The starting design was a 77-residue helical minibinder set against a type II toxin-antitoxin system MqsR family toxin from Pseudomonas. All structures here were computed, and each change in binding was a structure prediction model's judgement of the interface, not a measurement.

Target sequence: MRSKKAAKTNVKYTPSYDLSELQKLVAKDPDNSFTGTALKTIAEAGLSFDAAVELVSLIEPINFYKSMPCDDDSGWYQDVYTVPYYDTVMYIKFTNYPHGKVVISFKER

Starting binder: QELTEEEQEELAEEKKAVNSAAGPGSPQYRKFRRRLLRTIRKIKNPEARAKYLRLARKAATVRRVVFLRHFARRYAQ

The binder's fourth helix laid Phe67 and Phe71 on a hydrophobic patch around target Leu55 and Leu58, while nearby arginines paired with target Glu54. Its first helix and the following loop gathered around target Tyr86 and reached Ser48, and its third helix met target Glu60. Each candidate carried mutations in the binder and was compared with the parent sequence, the best design up to that point.

The first candidate combined Val18Glu and Asn19Asp. Val18 had rested on target Tyr86, and Asn19 had hydrogen-bonded to the target's Gly46 backbone and Ser48. Predicted binding was essentially unchanged, and the parent sequence stayed. Asp19 only grazed Ser48, but Glu18 hydrogen-bonded to target Tyr85 and Tyr86, so gains may have offset losses.

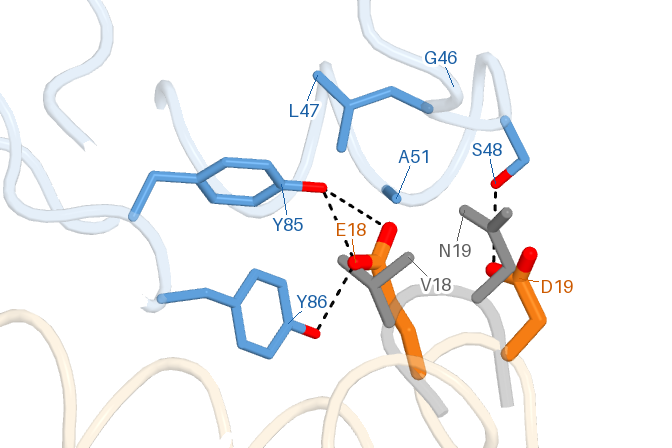
Val18Glu and Asn19Asp near target Ser48, Tyr85 and Tyr86, with old side chains gray, new ones orange and target residues blue. Only one of the repeated predictions is pictured each time, with dashes for its possible hydrogen bonds; the description keeps to bonds found in a majority of the models.

Phe67Val and Phe71Asn replaced the rings that covered target Ala51, Glu54, Leu55, Leu58, Ile59 and Val83. Predicted binding was much weaker. Val67 reached only the leucines, and Asn71 hydrogen-bonded to the Leu58 backbone, probably a poor exchange for burying a hydrophobic surface.

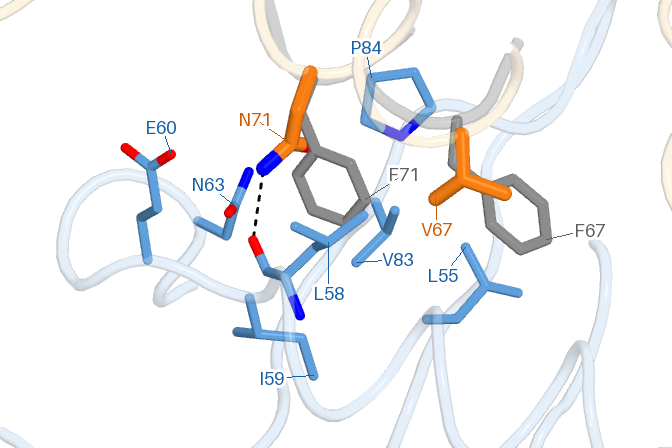
Phe67Val and Phe71Asn beside target Leu55, Leu58, Ile59 and Val83.

Next came Arg64Asn and Arg73Tyr. Arg64 had formed a salt bridge with target Glu54, while Arg73 had skimmed target Pro84 and Tyr86. Predicted binding held about level, and neither mutation was kept. Asn64 hydrogen-bonded to Glu54 and Tyr73 found no steady partner, suggesting that neither arginine was essential.

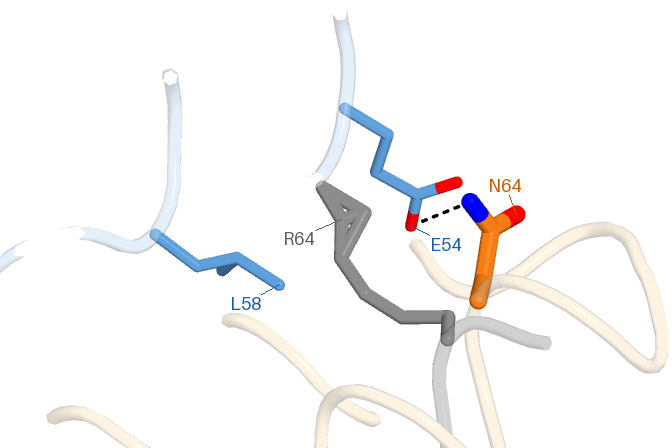
Arg64Asn beside target Glu54 and Leu58.

Arg63Trp was paired with Phe71Leu. The arginine had lain on target Asp50 and Ala51 and paired with Glu54, and the phenylalanine had sat in the hydrophobic patch. The pair gave far weaker predicted binding, with no reliable placement of the binder. Leucine may have underfilled the patch, though the bulky tryptophan could also have interfered.

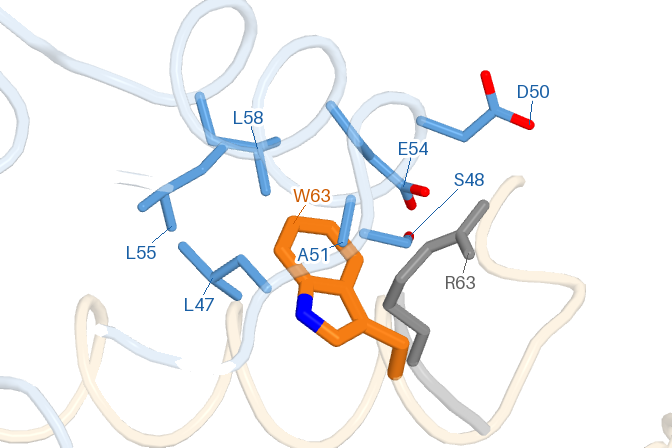
Arg63Trp near target Asp50, Ala51 and Glu54, with the variant laid onto the earlier design's pose.

Another candidate joined Phe71Leu, at that same patch, to Lys15Glu. Lys15 had leaned on target Tyr86 and formed a salt bridge with Glu108. Predicted binding fell sharply, and the model could not settle on a complex. Placing an acid beside Glu108 plausibly compounded the loss of the ring.

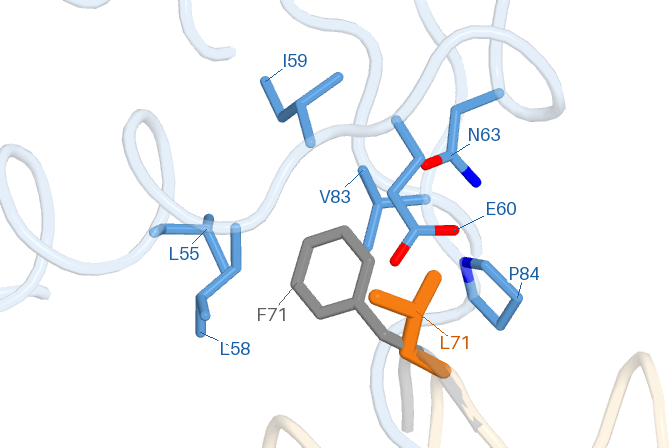
Phe71Leu near target Leu55, Leu58 and Val83, with the variant overlaid on the earlier pose.

Leu11Glu and Asn19Gly changed a leucine lying on target Tyr86 and the asparagine bonded to target Gly46 and Ser48. Much weaker predicted binding followed, without a dependable pose. Glycine has no side chain to make those bonds and may have loosened the loop, while Glu11 introduced charge where there had been a nonpolar contact.

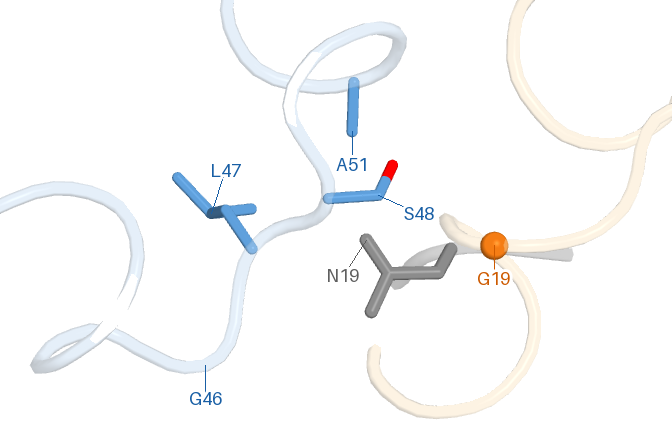
Asn19Gly beside target Gly46, Leu47 and Ser48.

Phe67Leu came with Arg74His. Phe67 had covered target Ala51, Glu54, Leu55 and Leu58, and Arg74 had hydrogen-bonded to the target's Ile62 backbone. Predicted binding was stronger, and this became the parent sequence. Leu67 touched the same residues only lightly, His74 settled on target Pro84, and binder Lys15 gained a salt bridge to target Asp87. The helix may have seated better, but the gain could not be assigned to either mutation.

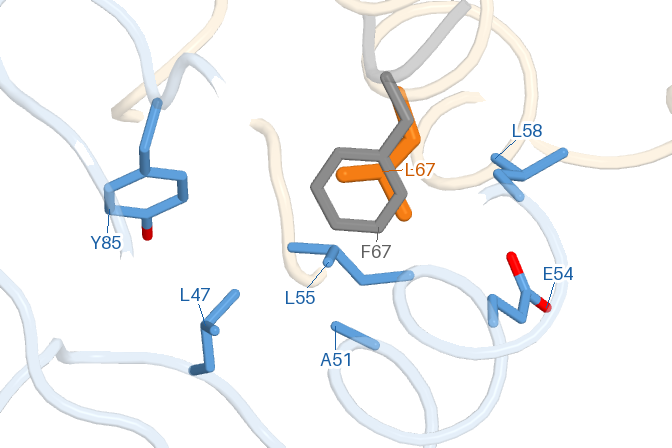
Phe67Leu among target Ala51, Glu54, Leu55 and Leu58.

Arg64Met and Phe71Ile followed. In the new parent sequence, Arg64 had touched target Ser57 and Leu58, and Phe71 had contacted target Leu55, Leu58 and Val83. Predicted binding weakened greatly. Met64 lay against Glu54 and Leu58, while Ile71 no longer reached Leu55. Since Arg64 had been replaced before without evident cost, the missing ring was the likelier cause.

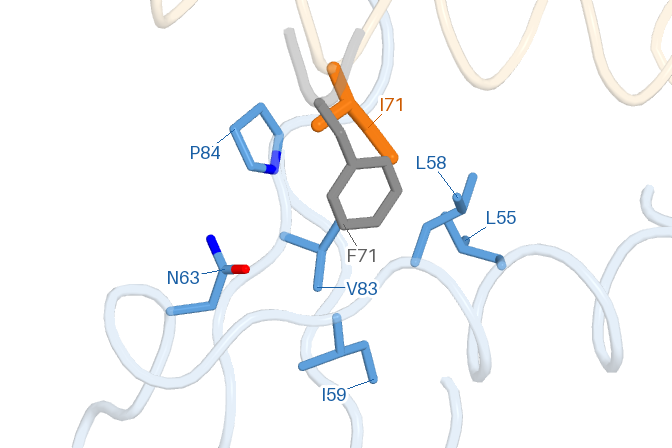
Phe71Ile beside target Leu55, Leu58 and Val83.

Lys15Gln and Asn19Gln altered the lysine paired with target Asp87 and Glu108 and the asparagine held at target Gly46 and Ser48. The result was far weaker predicted binding. Both glutamines merely brushed the target. Gln15 lacked the charge for salt bridges, and Gln19 was perhaps too long for asparagine's hydrogen bonds.

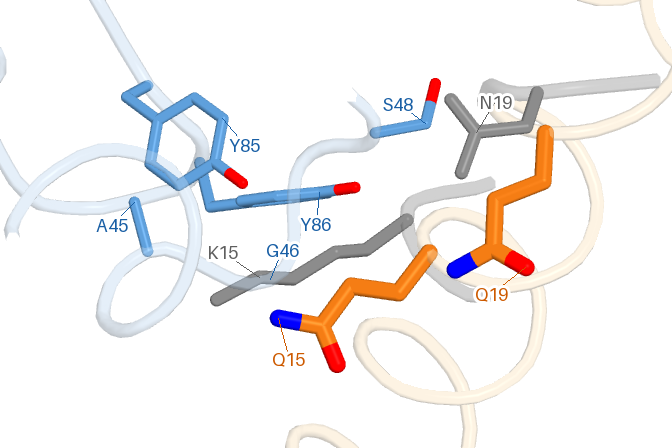
Lys15Gln and Asn19Gln near target Gly46, Ser48 and Tyr86, with the old binder laid onto the new pose.

Arg63Tyr and Leu68Tyr were tried together. Arg63 had spanned target Asp50, Ala51 and Glu54, with a salt bridge to Glu54, and Leu68 had touched target Leu58. Predicted binding strengthened, and both tyrosines were carried forward. Tyr63 covered the same stretch, Tyr68 added a hydrogen bond to Glu54 while still touching Leu58, and binder Arg64 regained its Glu54 salt bridge. Tyrosine's ring and hydroxyl probably suited this border between nonpolar and acidic surface.

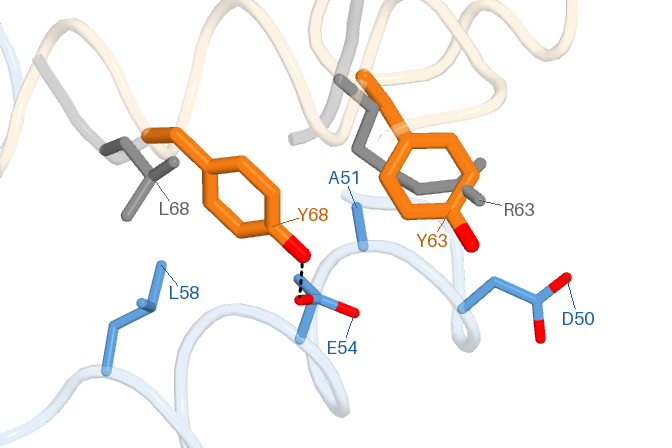
Arg63Tyr and Leu68Tyr against target Asp50, Ala51, Glu54 and Leu58.

Lys15Thr and Tyr75Lys replaced the partner of target Asp87 and Glu108 and a tyrosine hydrogen-bonded to target Glu60. Predicted binding dropped steeply, leaving the binder's position uncertain. Lys75 might in principle have paired with Glu60, but short, neutral threonine could not have supplied the salt bridges of Lys15.

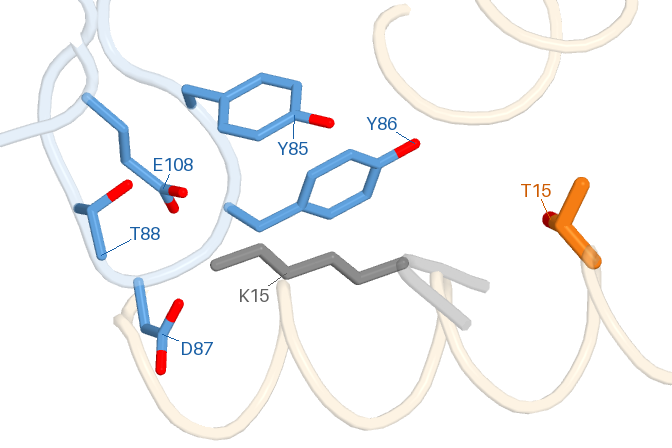
Lys15Thr near target Tyr86, Asp87 and Glu108, with the variant placed on the earlier pose.

Asn19Val and Tyr68Lys changed the residues hydrogen-bonded to target Gly46 and Ser48 and to target Glu54, respectively. This candidate was predicted to bind far more weakly, and no trustworthy complex emerged. Valine's side chain cannot hydrogen-bond, and lysine may have covered target Leu58 less well than the ring had.

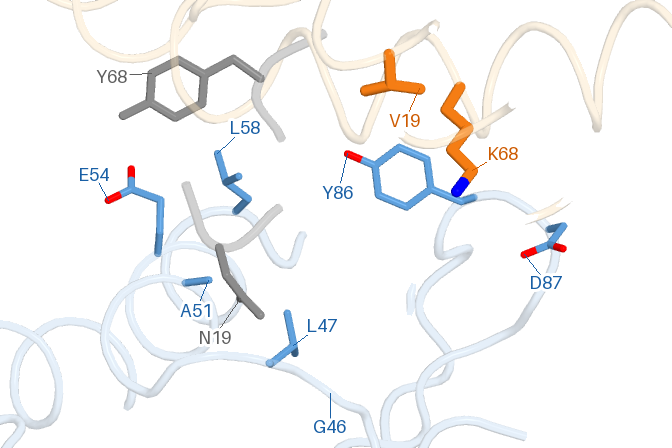
Asn19Val and Tyr68Lys near target Gly46, Leu47, Glu54 and Leu58, with the variant overlaid on the earlier pose.

Leu67Val and Phe71Trp shrank the residue on target Ala51 and Glu54 and enlarged the one on target Leu55, Leu58 and Val83. Predicted binding was much weaker, with no convincing pose. Tryptophan may have been too large for the site, and valine both reaches less far and favors helices less than leucine.

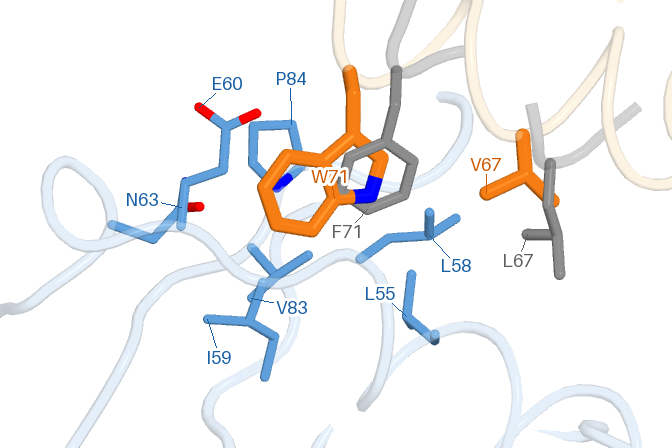
Phe71Trp and Leu67Val near target Leu55, Leu58 and Val83.

Leu55Ala, in the binder's third helix, accompanied the reversion Leu67Phe. Binder Leu55 had grazed target Leu58, and Leu67 had rested on target Ala51 and Glu54. Predicted binding declined markedly. Phe67 kept those partners and Ala55 had none, so the contacts explained little; the alanine may have weakened the binder's own packing.

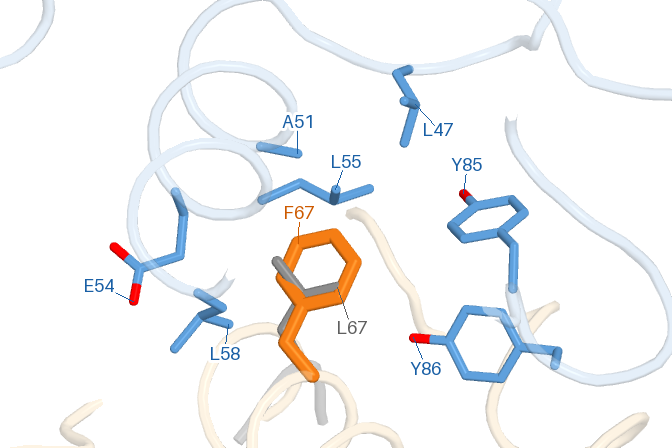
Leu67Phe among target Ala51, Glu54, Leu55 and Leu58.

Glu14Gln and Lys51Phe changed a residue at the edge of target Tyr86 and the lysine salt-bridged to target Glu60. Predicted binding came out far weaker, and the binder could not be placed with confidence. The likelier cause was trading a complementary charge for a nonpolar ring beside Glu60, though the mutations were not tested separately.

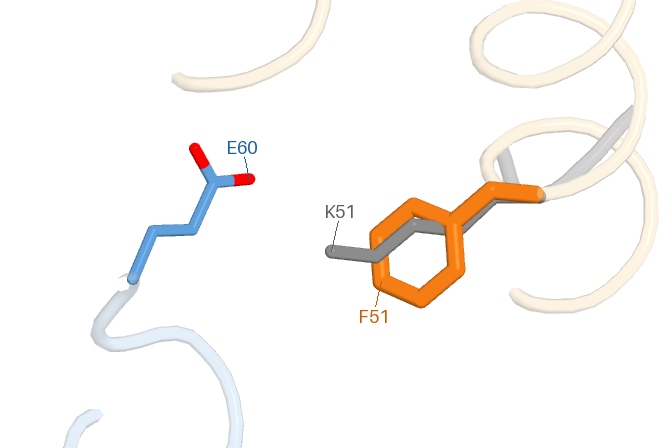
Lys51Phe near target Glu60, with the variant laid onto the earlier pose.

Glu14Asp was combined with His70Asn. Glu14 had made slight contact with target Tyr86, and His70 had hydrogen-bonded to the backbone of target Pro84 and Tyr86. Stronger predicted binding made this the new parent sequence. Asp14 sat against Tyr86 and Asn70 preserved the backbone bonds, while binder Arg73 bonded to the Tyr86 backbone and Leu67 reached target Leu55. The smaller side chains may together have allowed a closer fit.

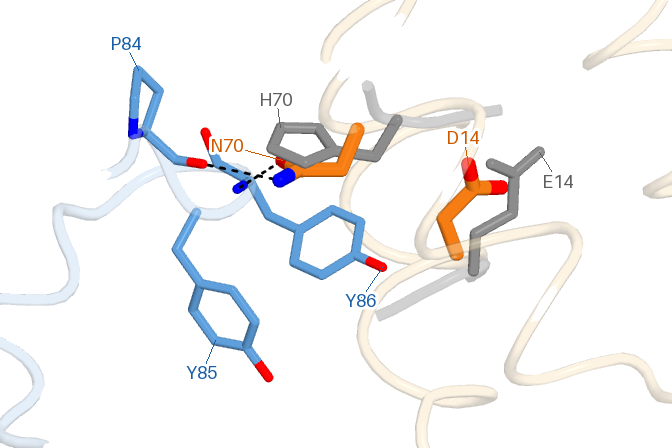
His70Asn and Glu14Asp around target Pro84, Tyr85 and Tyr86.

Asp14Glu and Lys15Glu altered neighbors that both touched target Tyr86, the lysine also pairing with target Asp87 and Glu108. Predicted binding was weaker. Glu14 scarcely reached the ring, and Glu15 stayed on it but lay close to both acids, making charge repulsion a likely contributor.

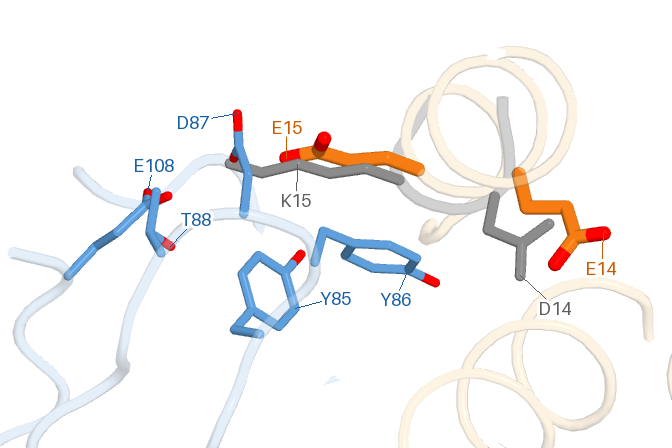
Lys15Glu and Asp14Glu near target Tyr86, Asp87 and Glu108.

Val18Ala and Asn19Glu changed the loop, where valine had touched target Leu47 and Tyr86 and asparagine had bonded to Gly46 and Ser48. Predicted binding became much weaker. Ala18 retained only Tyr86, Glu19 made no lasting contact, and binder Tyr63 lost target Asp50 and Glu54. Unlike the earlier Val18Glu and Asn19Asp pairing, this one offered no new hydrogen bonds in return, which may explain the difference.

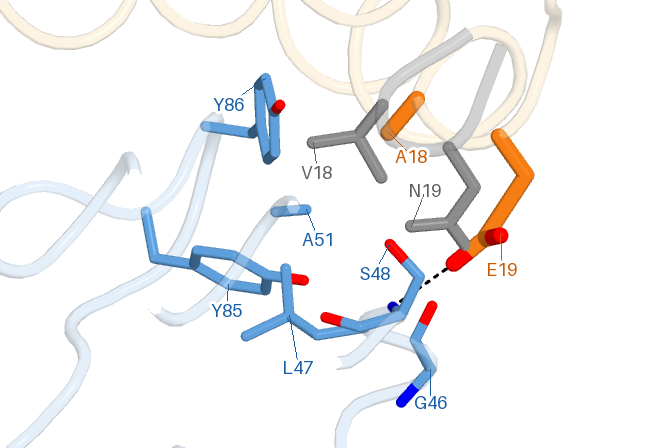
Asn19Glu and Val18Ala beside target Gly46, Leu47, Ser48 and Tyr86.

Gln1Tyr and Asn70Tyr changed a terminal residue with no steady target contact and the asparagine bonded to the backbone of target Pro84 and Tyr86. Predicted binding was far weaker. Tyr1 remained free, and Tyr70 bonded to the backbone from Pro84 through Tyr86, but binder Val66 and Arg73 lost their hydrogen bonds to Tyr86. The larger ring may have pushed its neighbors away.

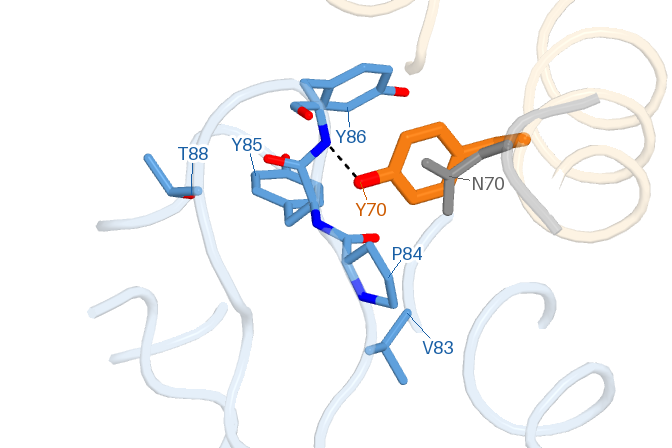
Asn70Tyr against target Pro84, Tyr85 and Tyr86.

The best design overall carried Glu14Asp, Arg63Tyr, Phe67Leu, Leu68Tyr, His70Asn and Arg74His. Its predicted binding was far stronger than that of the starting design, and its interface was modelled with confidence.

Final binder: QELTEEEQEELAEDKKAVNSAAGPGSPQYRKFRRRLLRTIRKIKNPEARAKYLRLARKAATVYRVVLYRNFARHYAQ

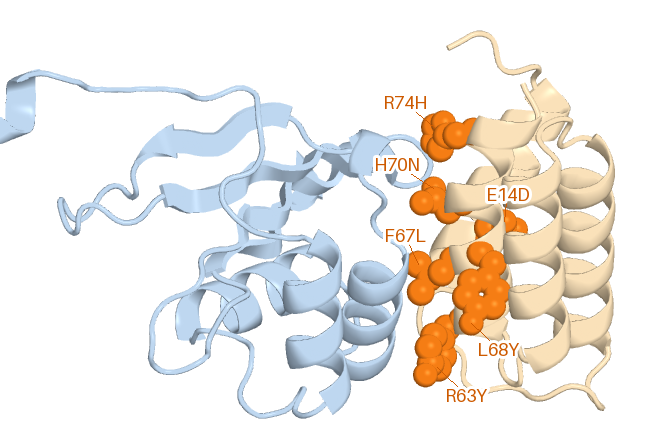
The whole final complex, with the target pale blue, the binder pale orange and side chains that differ from the start as orange spheres.

Because mutations came in pairs, the preferences at single positions remained inferences. On the target's Leu55, Leu58 and Val83 patch, the predictions favored phenylalanine at binder position 71; every candidate that replaced it, with a smaller or a larger residue, fared much worse. Beside it they favored leucine at 67, and tyrosines at 63 and 68 along the border formed by target Asp50, Ala51 and Glu54.

Around target Pro84 to Tyr86, the predictions favored compact binder residues: Asp14 on the tyrosine ring, Asn70 bonding to the backbone and His74 on the proline. They also favored keeping binder Asn19 at target Gly46 and Ser48, Lys15 facing target Asp87 and Glu108, and Lys51 and Tyr75 at target Glu60, whereas the binder's arginines at 64 and 73 seemed more negotiable. The changes to avoid, on these predictions, were an acidic or neutral residue at 15, a nonpolar ring at 51, a bulky ring at 70, and any loss of the hydrogen bonds at 19 without new ones nearby.